# Sequence changes in a nanobody against an NAD-binding protein

The target is an NAD-binding protein from Hyphomicrobiales, or possibly one domain of it.

Target sequence: MTKLINNVLTVSNLRNIVEAFALAKAAGVDLRALQGALAHSSGGSFILQAIGHKIGPGIAEHIAALNRKDVHAFAEAMRARGLDPATIEEWAISGPDGLPALVNAMTVPTS

Starting nanobody, numbered sequentially along the chain rather than by an antibody scheme: DVQLVESGGGLVQPGGSLRLSCAASESGFPALVMAWYRQGPGEQRELVAVITVFGTAVYADSVKGRFTISRDNAKNMVYLLMSNLRPEDTAVYYCNRDNEEPWGQGTQVTVSS

Computed backbone of the complex, before any changes:
Amino acid sequence: MTKLINNVLTVSNLRNIVEAFALAKAAGVDLRALQGALAHSSGGSFILQAIGHKIGPGIAEHIAALNRKDVHAFAEAMRARGLDPATIEEWAISGPDGLPALVNAMTVPTS
Amino acid sequence: DVQLVESGGGLVQPGGSLRLSCAASESGFPALVMAWYRQGPGEQRELVAVITVFGTAVYADSVKGRFTISRDNAKNMVYLLMSNLRPEDTAVYYCNRDNEEPWGQGTQVTVSS
């Protein structure tokens, strides 16, 4: 149970990060600088610090697939117990679809 | 390598509507942000609308309520539905990932009687 809870939280955080960083990019904010500024802030997370580092362009789609499986596994476990996970499931499941886009946006395109 | 091809422009009367399309070359994933810009004669390119990879749209004040940006991530397509067009909307319209090279050729929109 603890692993399922950890994983759905991680993917939910990814969903938040993708959207917030997309809006920050549209507002002209440097995403690598923002990532660094959040390293020790209350809005930070392990998943945020992994993007563009441990999670690079070559593995982003693979990680996204694993994250989708993790959300489904959480939802199946909750439904098997008669609990309705719809709100967190619907929010979290879209997050992995944005991971490759975020990884590419945070990989330095310095020529 | 991403190439952007704008289409759907044309000549319309004031109050008319147009739907612009932006096709991105196959890249294997959608962009984090897509945007429409426009450039009128002798003017600098200005931001019109932005859409995030999750579909959240933000608009310039001059087009709020009249224009709708949307995207289809599976097809790598971005759209701009323009309604209630005014002569001031006359411009070349460009899609882009974040005001960065390369820019496409754009698509001309002319609003005139």

All structures and changes in binding come from a computational model's assessment of each variant, and none is measured.

## 1. T56S

Q: Does T56S, in the binder's CDR2, improve predicted recognition of the target?

A: No, predicted recognition worsens. Binder T56 hydrogen-bonds to target E19, whereas the serine candidate cannot be placed reliably. Serine keeps the hydroxyl, so the missing methyl may matter in this particular setting. The starting design remains the baseline.

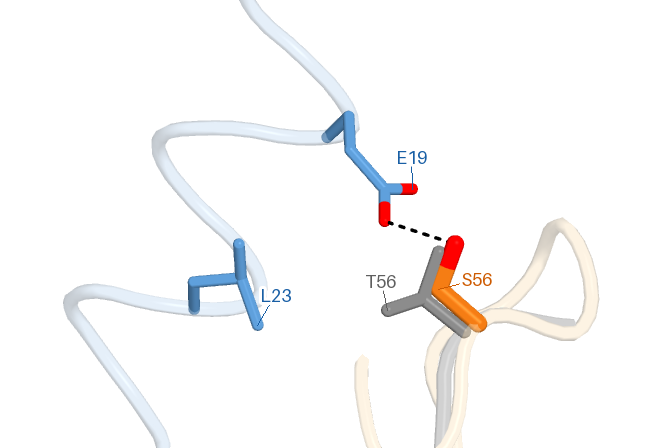
T56S near target E19 and L23, with the old side chain gray, the new one orange and target residues blue. Here and below, any dashes link polar atoms that lie close in one sampled model; the discussion ignores those that don't recur across predictions.

## 2. T52S

Q: Is the predicted effect of T52S on affinity positive, negative, or null?

A: Strongly negative. Binder T52, in CDR2, hydrogen-bonds to target E19 and rests against E19, A22 and L23. With serine, the model finds no dependable binding arrangement. Threonine's methyl plausibly supplies packing while orienting the hydroxyl. T52 stays.

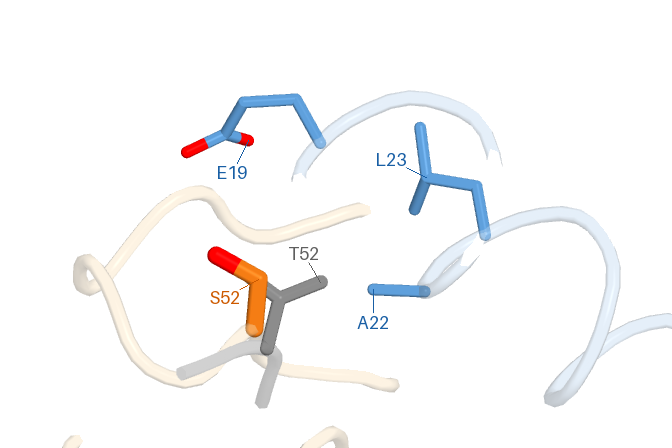
T52S beside target E19, A22 and L23.

## 3. L32M

Q: In the model, does L32M tighten or loosen the complex?

A: It loosens the modelled complex greatly. Binder L32, in CDR1, sits in a hydrophobic patch formed by target A22, A101, L102 and A105. The candidate's placement is uncertain, but flexible, unbranched methionine may fill this patch less snugly. The baseline stands.

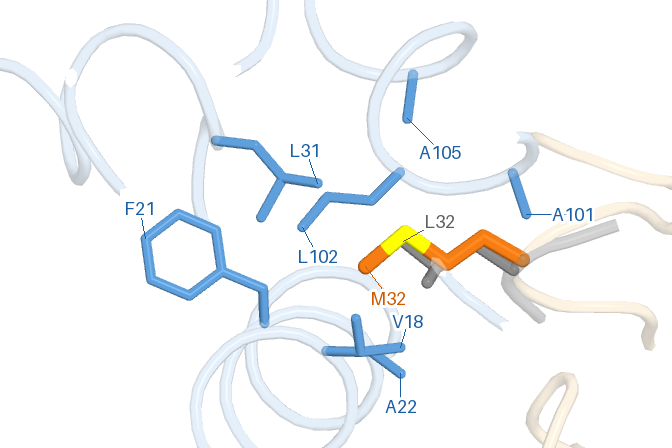
L32M among target residues including A22, A101, L102 and A105.

## 4. L32P

Q: If we introduce L32P, should we expect the binder to improve?

A: No, expect a steep decline, so leucine stays. No convincing complex emerges. Proline probably cannot match leucine's reach toward target A22, A101, L102 and A105, and its ring may also distort the CDR1 backbone.

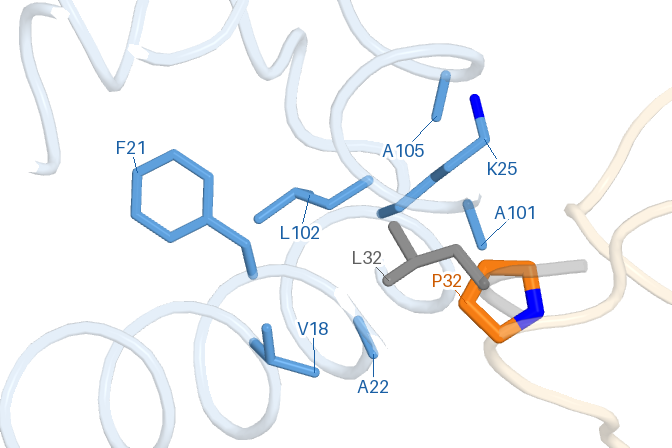
L32P with nearby target residues, including A22, L102 and A105.

## 5. F54W

Q: Does F54W make for a better or a worse predicted binder?

A: A much worse predicted binder. Binder F54, in CDR2, lies against target R15, V18, E19, S94, G95 and G98. The tryptophan candidate has no trustworthy placement, perhaps because its larger ring system crowds this site. The mutation is dropped.

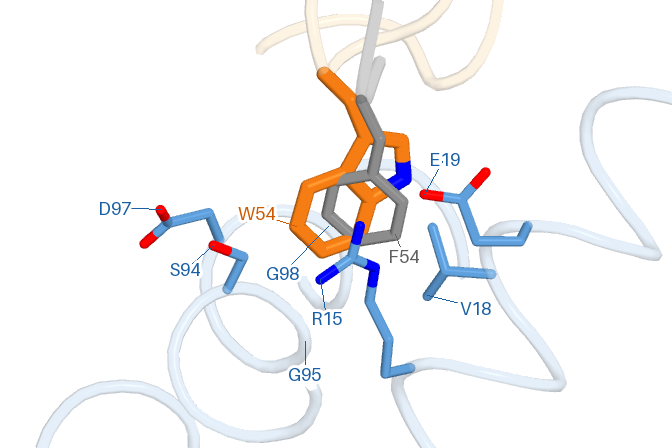
F54W amid target R15, V18, E19, S94, G95, D97 and G98.

## 6. F29Q and T56N

Q: Do F29Q and T56N together improve predicted recognition?

A: Yes, predicted recognition improves. In CDR1, binder F29 touches target P100 and N104, while Q29 touches only P100. In CDR2, N56 preserves the hydrogen bond to target E19 and adds packing against it.

Elsewhere, binder V33 gains contact with target A26. In CDR3, N99 gains a hydrogen bond to the backbone of target K25, and E100 replaces D98 in packing against that lysine. The new amides may suit these partly polar surroundings, but neither mutation can be credited alone. Both enter the baseline.

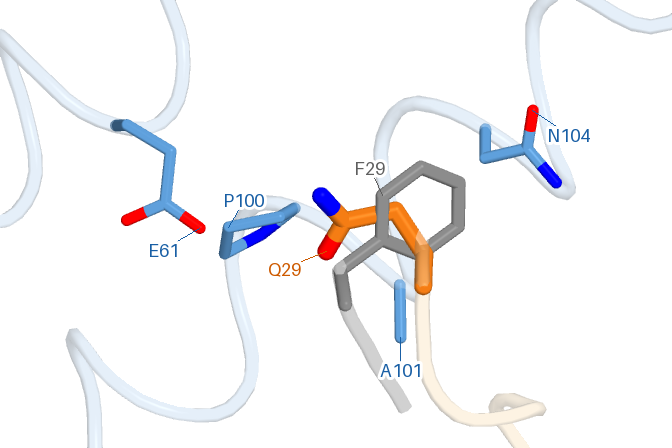
F29Q near target E61, P100, A101 and N104.

## 7. V33M and N99Y

Q: Is the computed effect of V33M with N99Y on affinity positive, negative, or null?

A: Negative, by a wide margin. Binder V33, in CDR1, meets target A22, K25 and A26, while binder N99 hydrogen-bonds to the backbone of K25 and A26. The model cannot settle on a position for this candidate. Losing the asparagine amide may hurt, though the mutations' effects cannot be separated. Neither is kept.

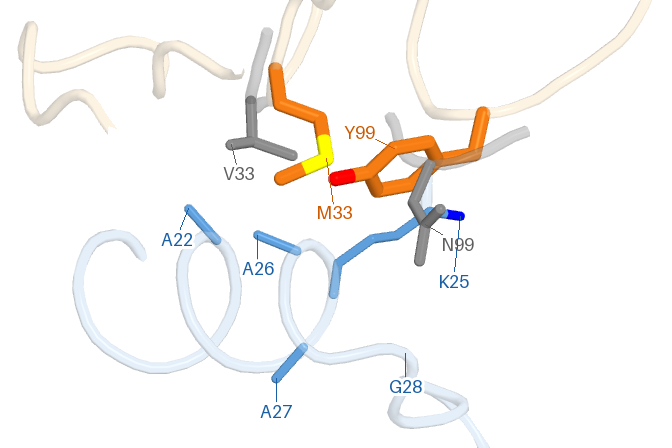
V33M and N99Y beside target A22, K25, A26, A27 and G28.

## 8. T52V

Q: Does T52V tighten or loosen the modelled complex?

A: It loosens it considerably. Binder V52 retains contact with target A22 but loses the hydrogen bond to E19 and the packing against E19 and L23. Binder F54 and N56 also stop packing against E19. At target K25, binder E100 loses its packing, although D98 gains a backbone hydrogen bond.

Valine resembles threonine in shape but lacks its hydroxyl. Taken with T52S, this suggests that the site needs both hydroxyl and methyl. The baseline keeps T52.

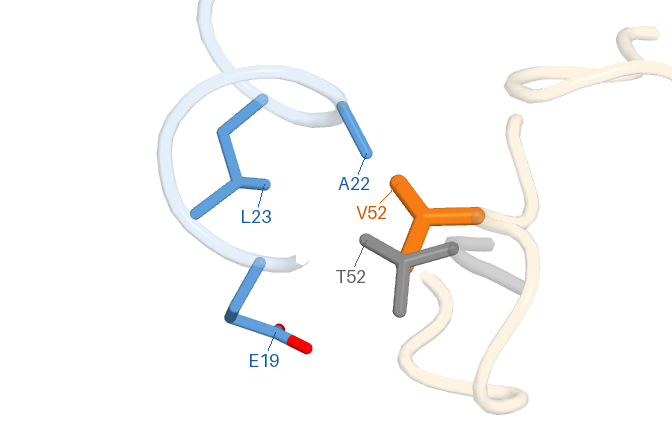
T52V facing target E19, A22 and L23.

## 9. L32I

Q: Should we expect L32I to improve the binder?

A: No, expect a large decline. Leucine's contacts with target A22, A101, L102 and A105 give way to an unreliable complex. Isoleucine has the same size but branches nearer the backbone, so shape appears to matter beyond hydrophobicity. The baseline is unchanged.

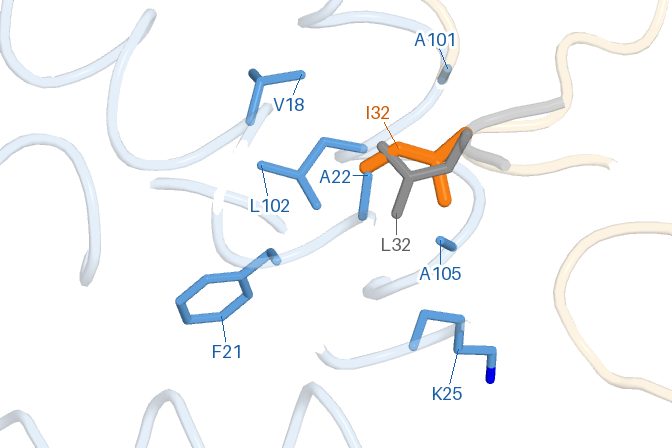
L32I near target residues including A22, A101, L102 and A105.

## 10. L32F

Q: Would you predict a better or a worse binder from L32F?

A: The prediction is a far worse binder. The candidate finds no clear seat on the target, and its rigid ring may be too bulky for the space leucine occupies among target A22, A101, L102 and A105. L32 is retained.

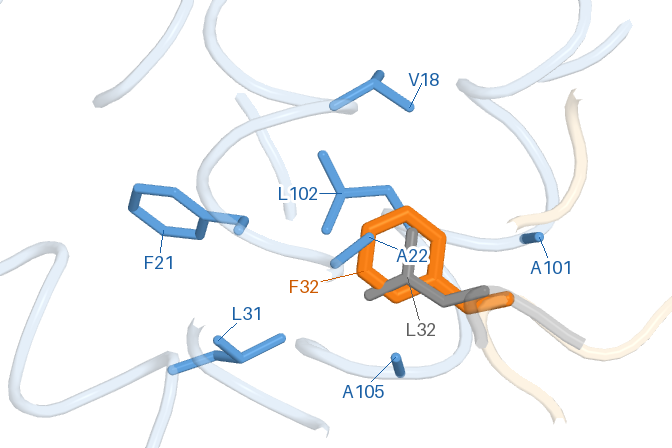
L32F with surrounding target residues, including F21, A22, L102 and A105.

## 11. V53L and N99Y

Q: Does pairing V53L with N99Y confer better predicted recognition?

A: No, predicted recognition worsens sharply. Binder V53, in CDR2, only grazes target V18, G98 and A101, and L53 does likewise while also brushing A22. Binder Y99 leans on target K25 and A26, keeping the hydrogen bond to the A26 backbone but losing the one to K25.

Binder N56 gains packing with target L23, and binder D98 a backbone hydrogen bond to K25. However, binder L32 and V33 lose their packing with target A101 and A22, respectively, and binder T52 loses its hydrogen bond to E19. These central losses probably outweigh the gains. N99Y appears in both this candidate and candidate 7, which makes it suspect without isolating it. Neither mutation is adopted.

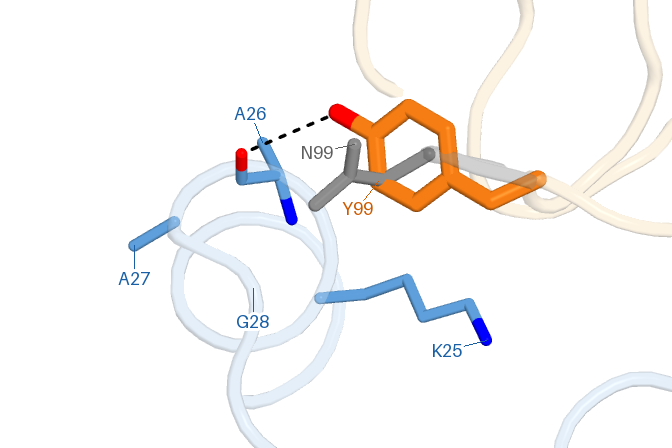
N99Y alongside target K25, A26, A27 and G28.

## 12. A31N

Q: Is the predicted effect of A31N on affinity positive, negative, or null?

A: Heavily negative. Binder A31, in CDR1, makes only glancing contact with target A101, and the asparagine candidate cannot be positioned with confidence. So faint a contact does not explain the size of the decline. Alanine stays.

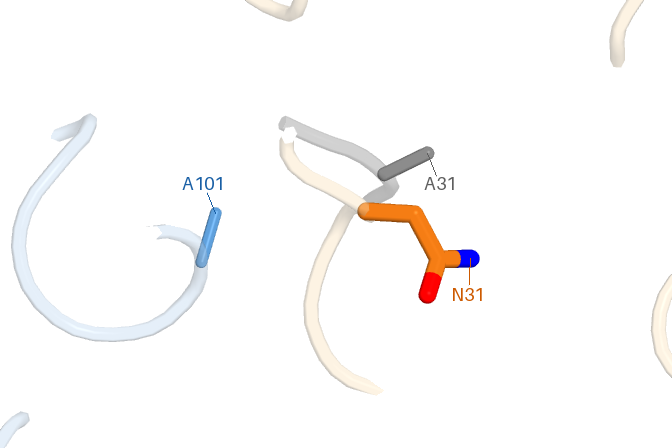
A31N next to target A101.

## 13. V33F

Q: In the model, does V33F tighten or loosen the complex?

A: It tightens the modelled complex. Binder F33 contacts target A22, K25 and A26, just as valine does, but its broad ring may cover the alanines and the lysine's hydrocarbon stem more fully.

Binder P30 gains packing with target P100 and A101, and framework Y37 gains a hydrogen bond to the backbone of target A26. Binder T52 gives up its contact with target L23. V33F joins the baseline.

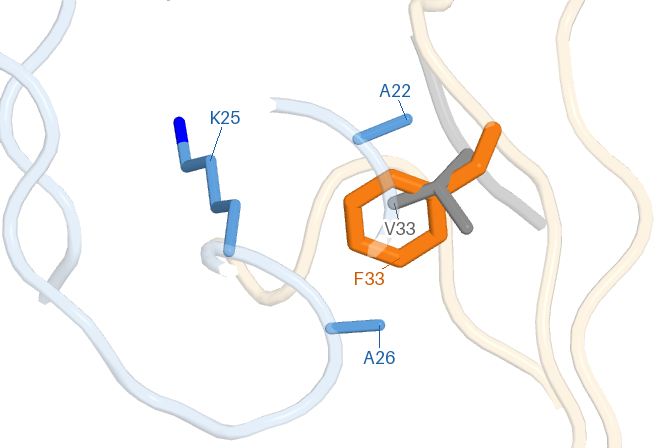
V33F against target A22, K25 and A26.

## 14. F54L

Q: If we introduce F54L, should we expect an improvement?

A: Yes, improvement is expected. Binder L54 keeps phenylalanine's contacts with target V18, E19 and S94, loses R15, G95 and G98, and adds D97. Binder P30 gains a backbone hydrogen bond to target N104, and binder V53 now presses against target A101.

Together with F54W, this suggests that a smaller hydrophobic side chain lets the neighboring residues settle closer. F54L is carried forward.

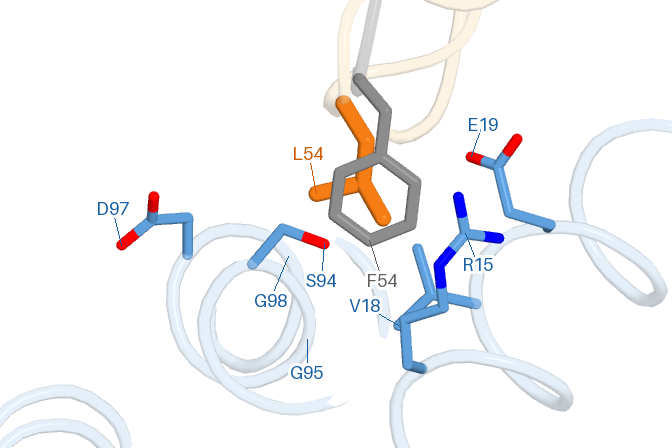
F54L among target residues including V18, E19, S94 and D97.

## 15. Q29G and N56S

Q: Do Q29G and N56S yield a better or a worse predicted binder?

A: Neither; predicted binding stays comparable. Binder Q29, which touches target N104 in the current baseline, becomes a glycine with no lasting contact. Binder S56 keeps the hydrogen bond to target E19 without asparagine's packing.

The lost contacts seem dispensable here, unless the mutations offset each other. The contrast with T56S suggests that tolerance of serine depends on the rest of the interface. The baseline stays.

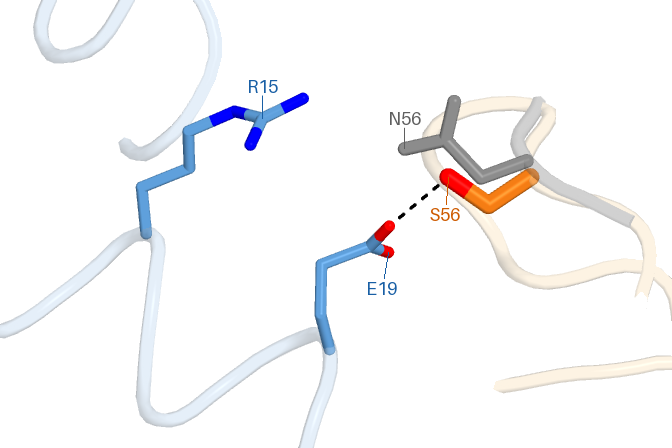
N56S near target R15 and E19.

## 16. F33D and N56S

Q: Do F33D and N56S improve predicted recognition of the target?

A: No, predicted recognition becomes far worse. Binder F33 covers target A22, K25 and A26, and binder N56 engages E19, but the candidate has no credible bound position. Since N56S is tolerated in candidate 15, F33D is the likelier cause. Despite the nearby lysine, burying a charge against alanines is probably costly. Neither mutation is kept.

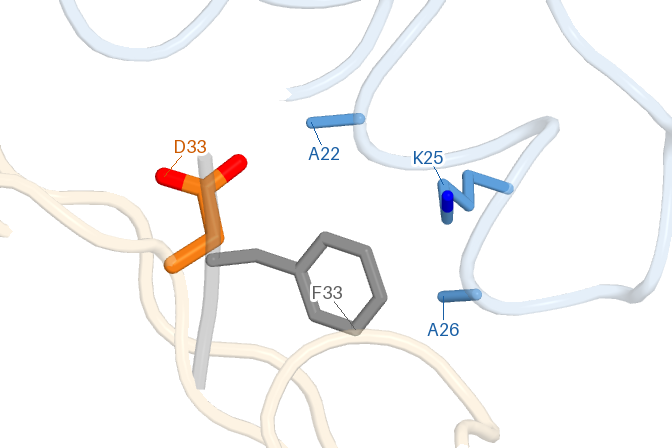
F33D overlaid on the baseline pose, with target A22, K25 and A26.

## The resulting design and what the predictions favor

The best design is candidate 14, carrying F29Q, V33F, F54L and T56N. It is predicted to bind far better than the start, and its interface is modelled with confidence.

Final sequence: DVQLVESGGGLVQPGGSLRLSCAASESGQPALFMAWYRQGPGEQRELVAVITVLGNAVYADSVKGRFTISRDNAKNMVYLLMSNLRPEDTAVYYCNRDNEEPWGQGTQVTVSS

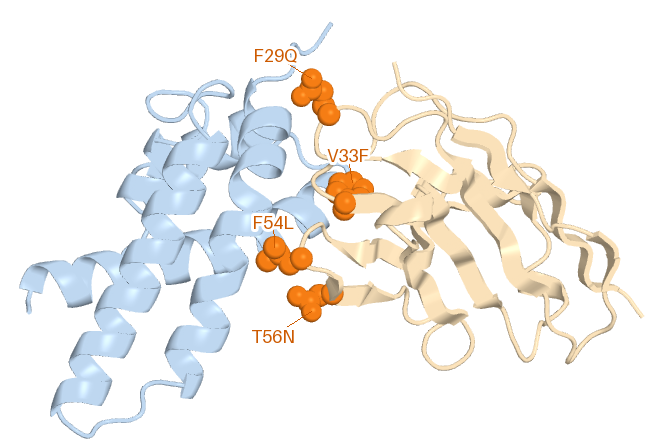
The whole final complex, with the target pale blue, the binder pale orange and side chains that differ from the start as orange spheres.

The predictions favor closely fitted hydrophobic side chains against the target's helices. At binder position 32, leucine suits the patch of target A22, A101, L102 and A105, while methionine, proline, isoleucine and phenylalanine all fare much worse. Position 33 favors phenylalanine over target A22, K25 and A26. Position 54 prefers leucine to phenylalanine and disfavors tryptophan.

Polar contacts center on target E19 and K25. Binder position 52 favors threonine, apparently for both its hydroxyl and its methyl, and position 56 offers E19 a further hydrogen bond, through asparagine in the best design. At K25, binder N99 bonds to the backbone and E100 forms a salt bridge, although E100 itself is never varied.

Binder position 29 appears comparatively permissive. The predictions argue against asparagine at 31 and, less certainly because they occur only alongside other mutations, against methionine or aspartate at 33, leucine at 53 and tyrosine at 99.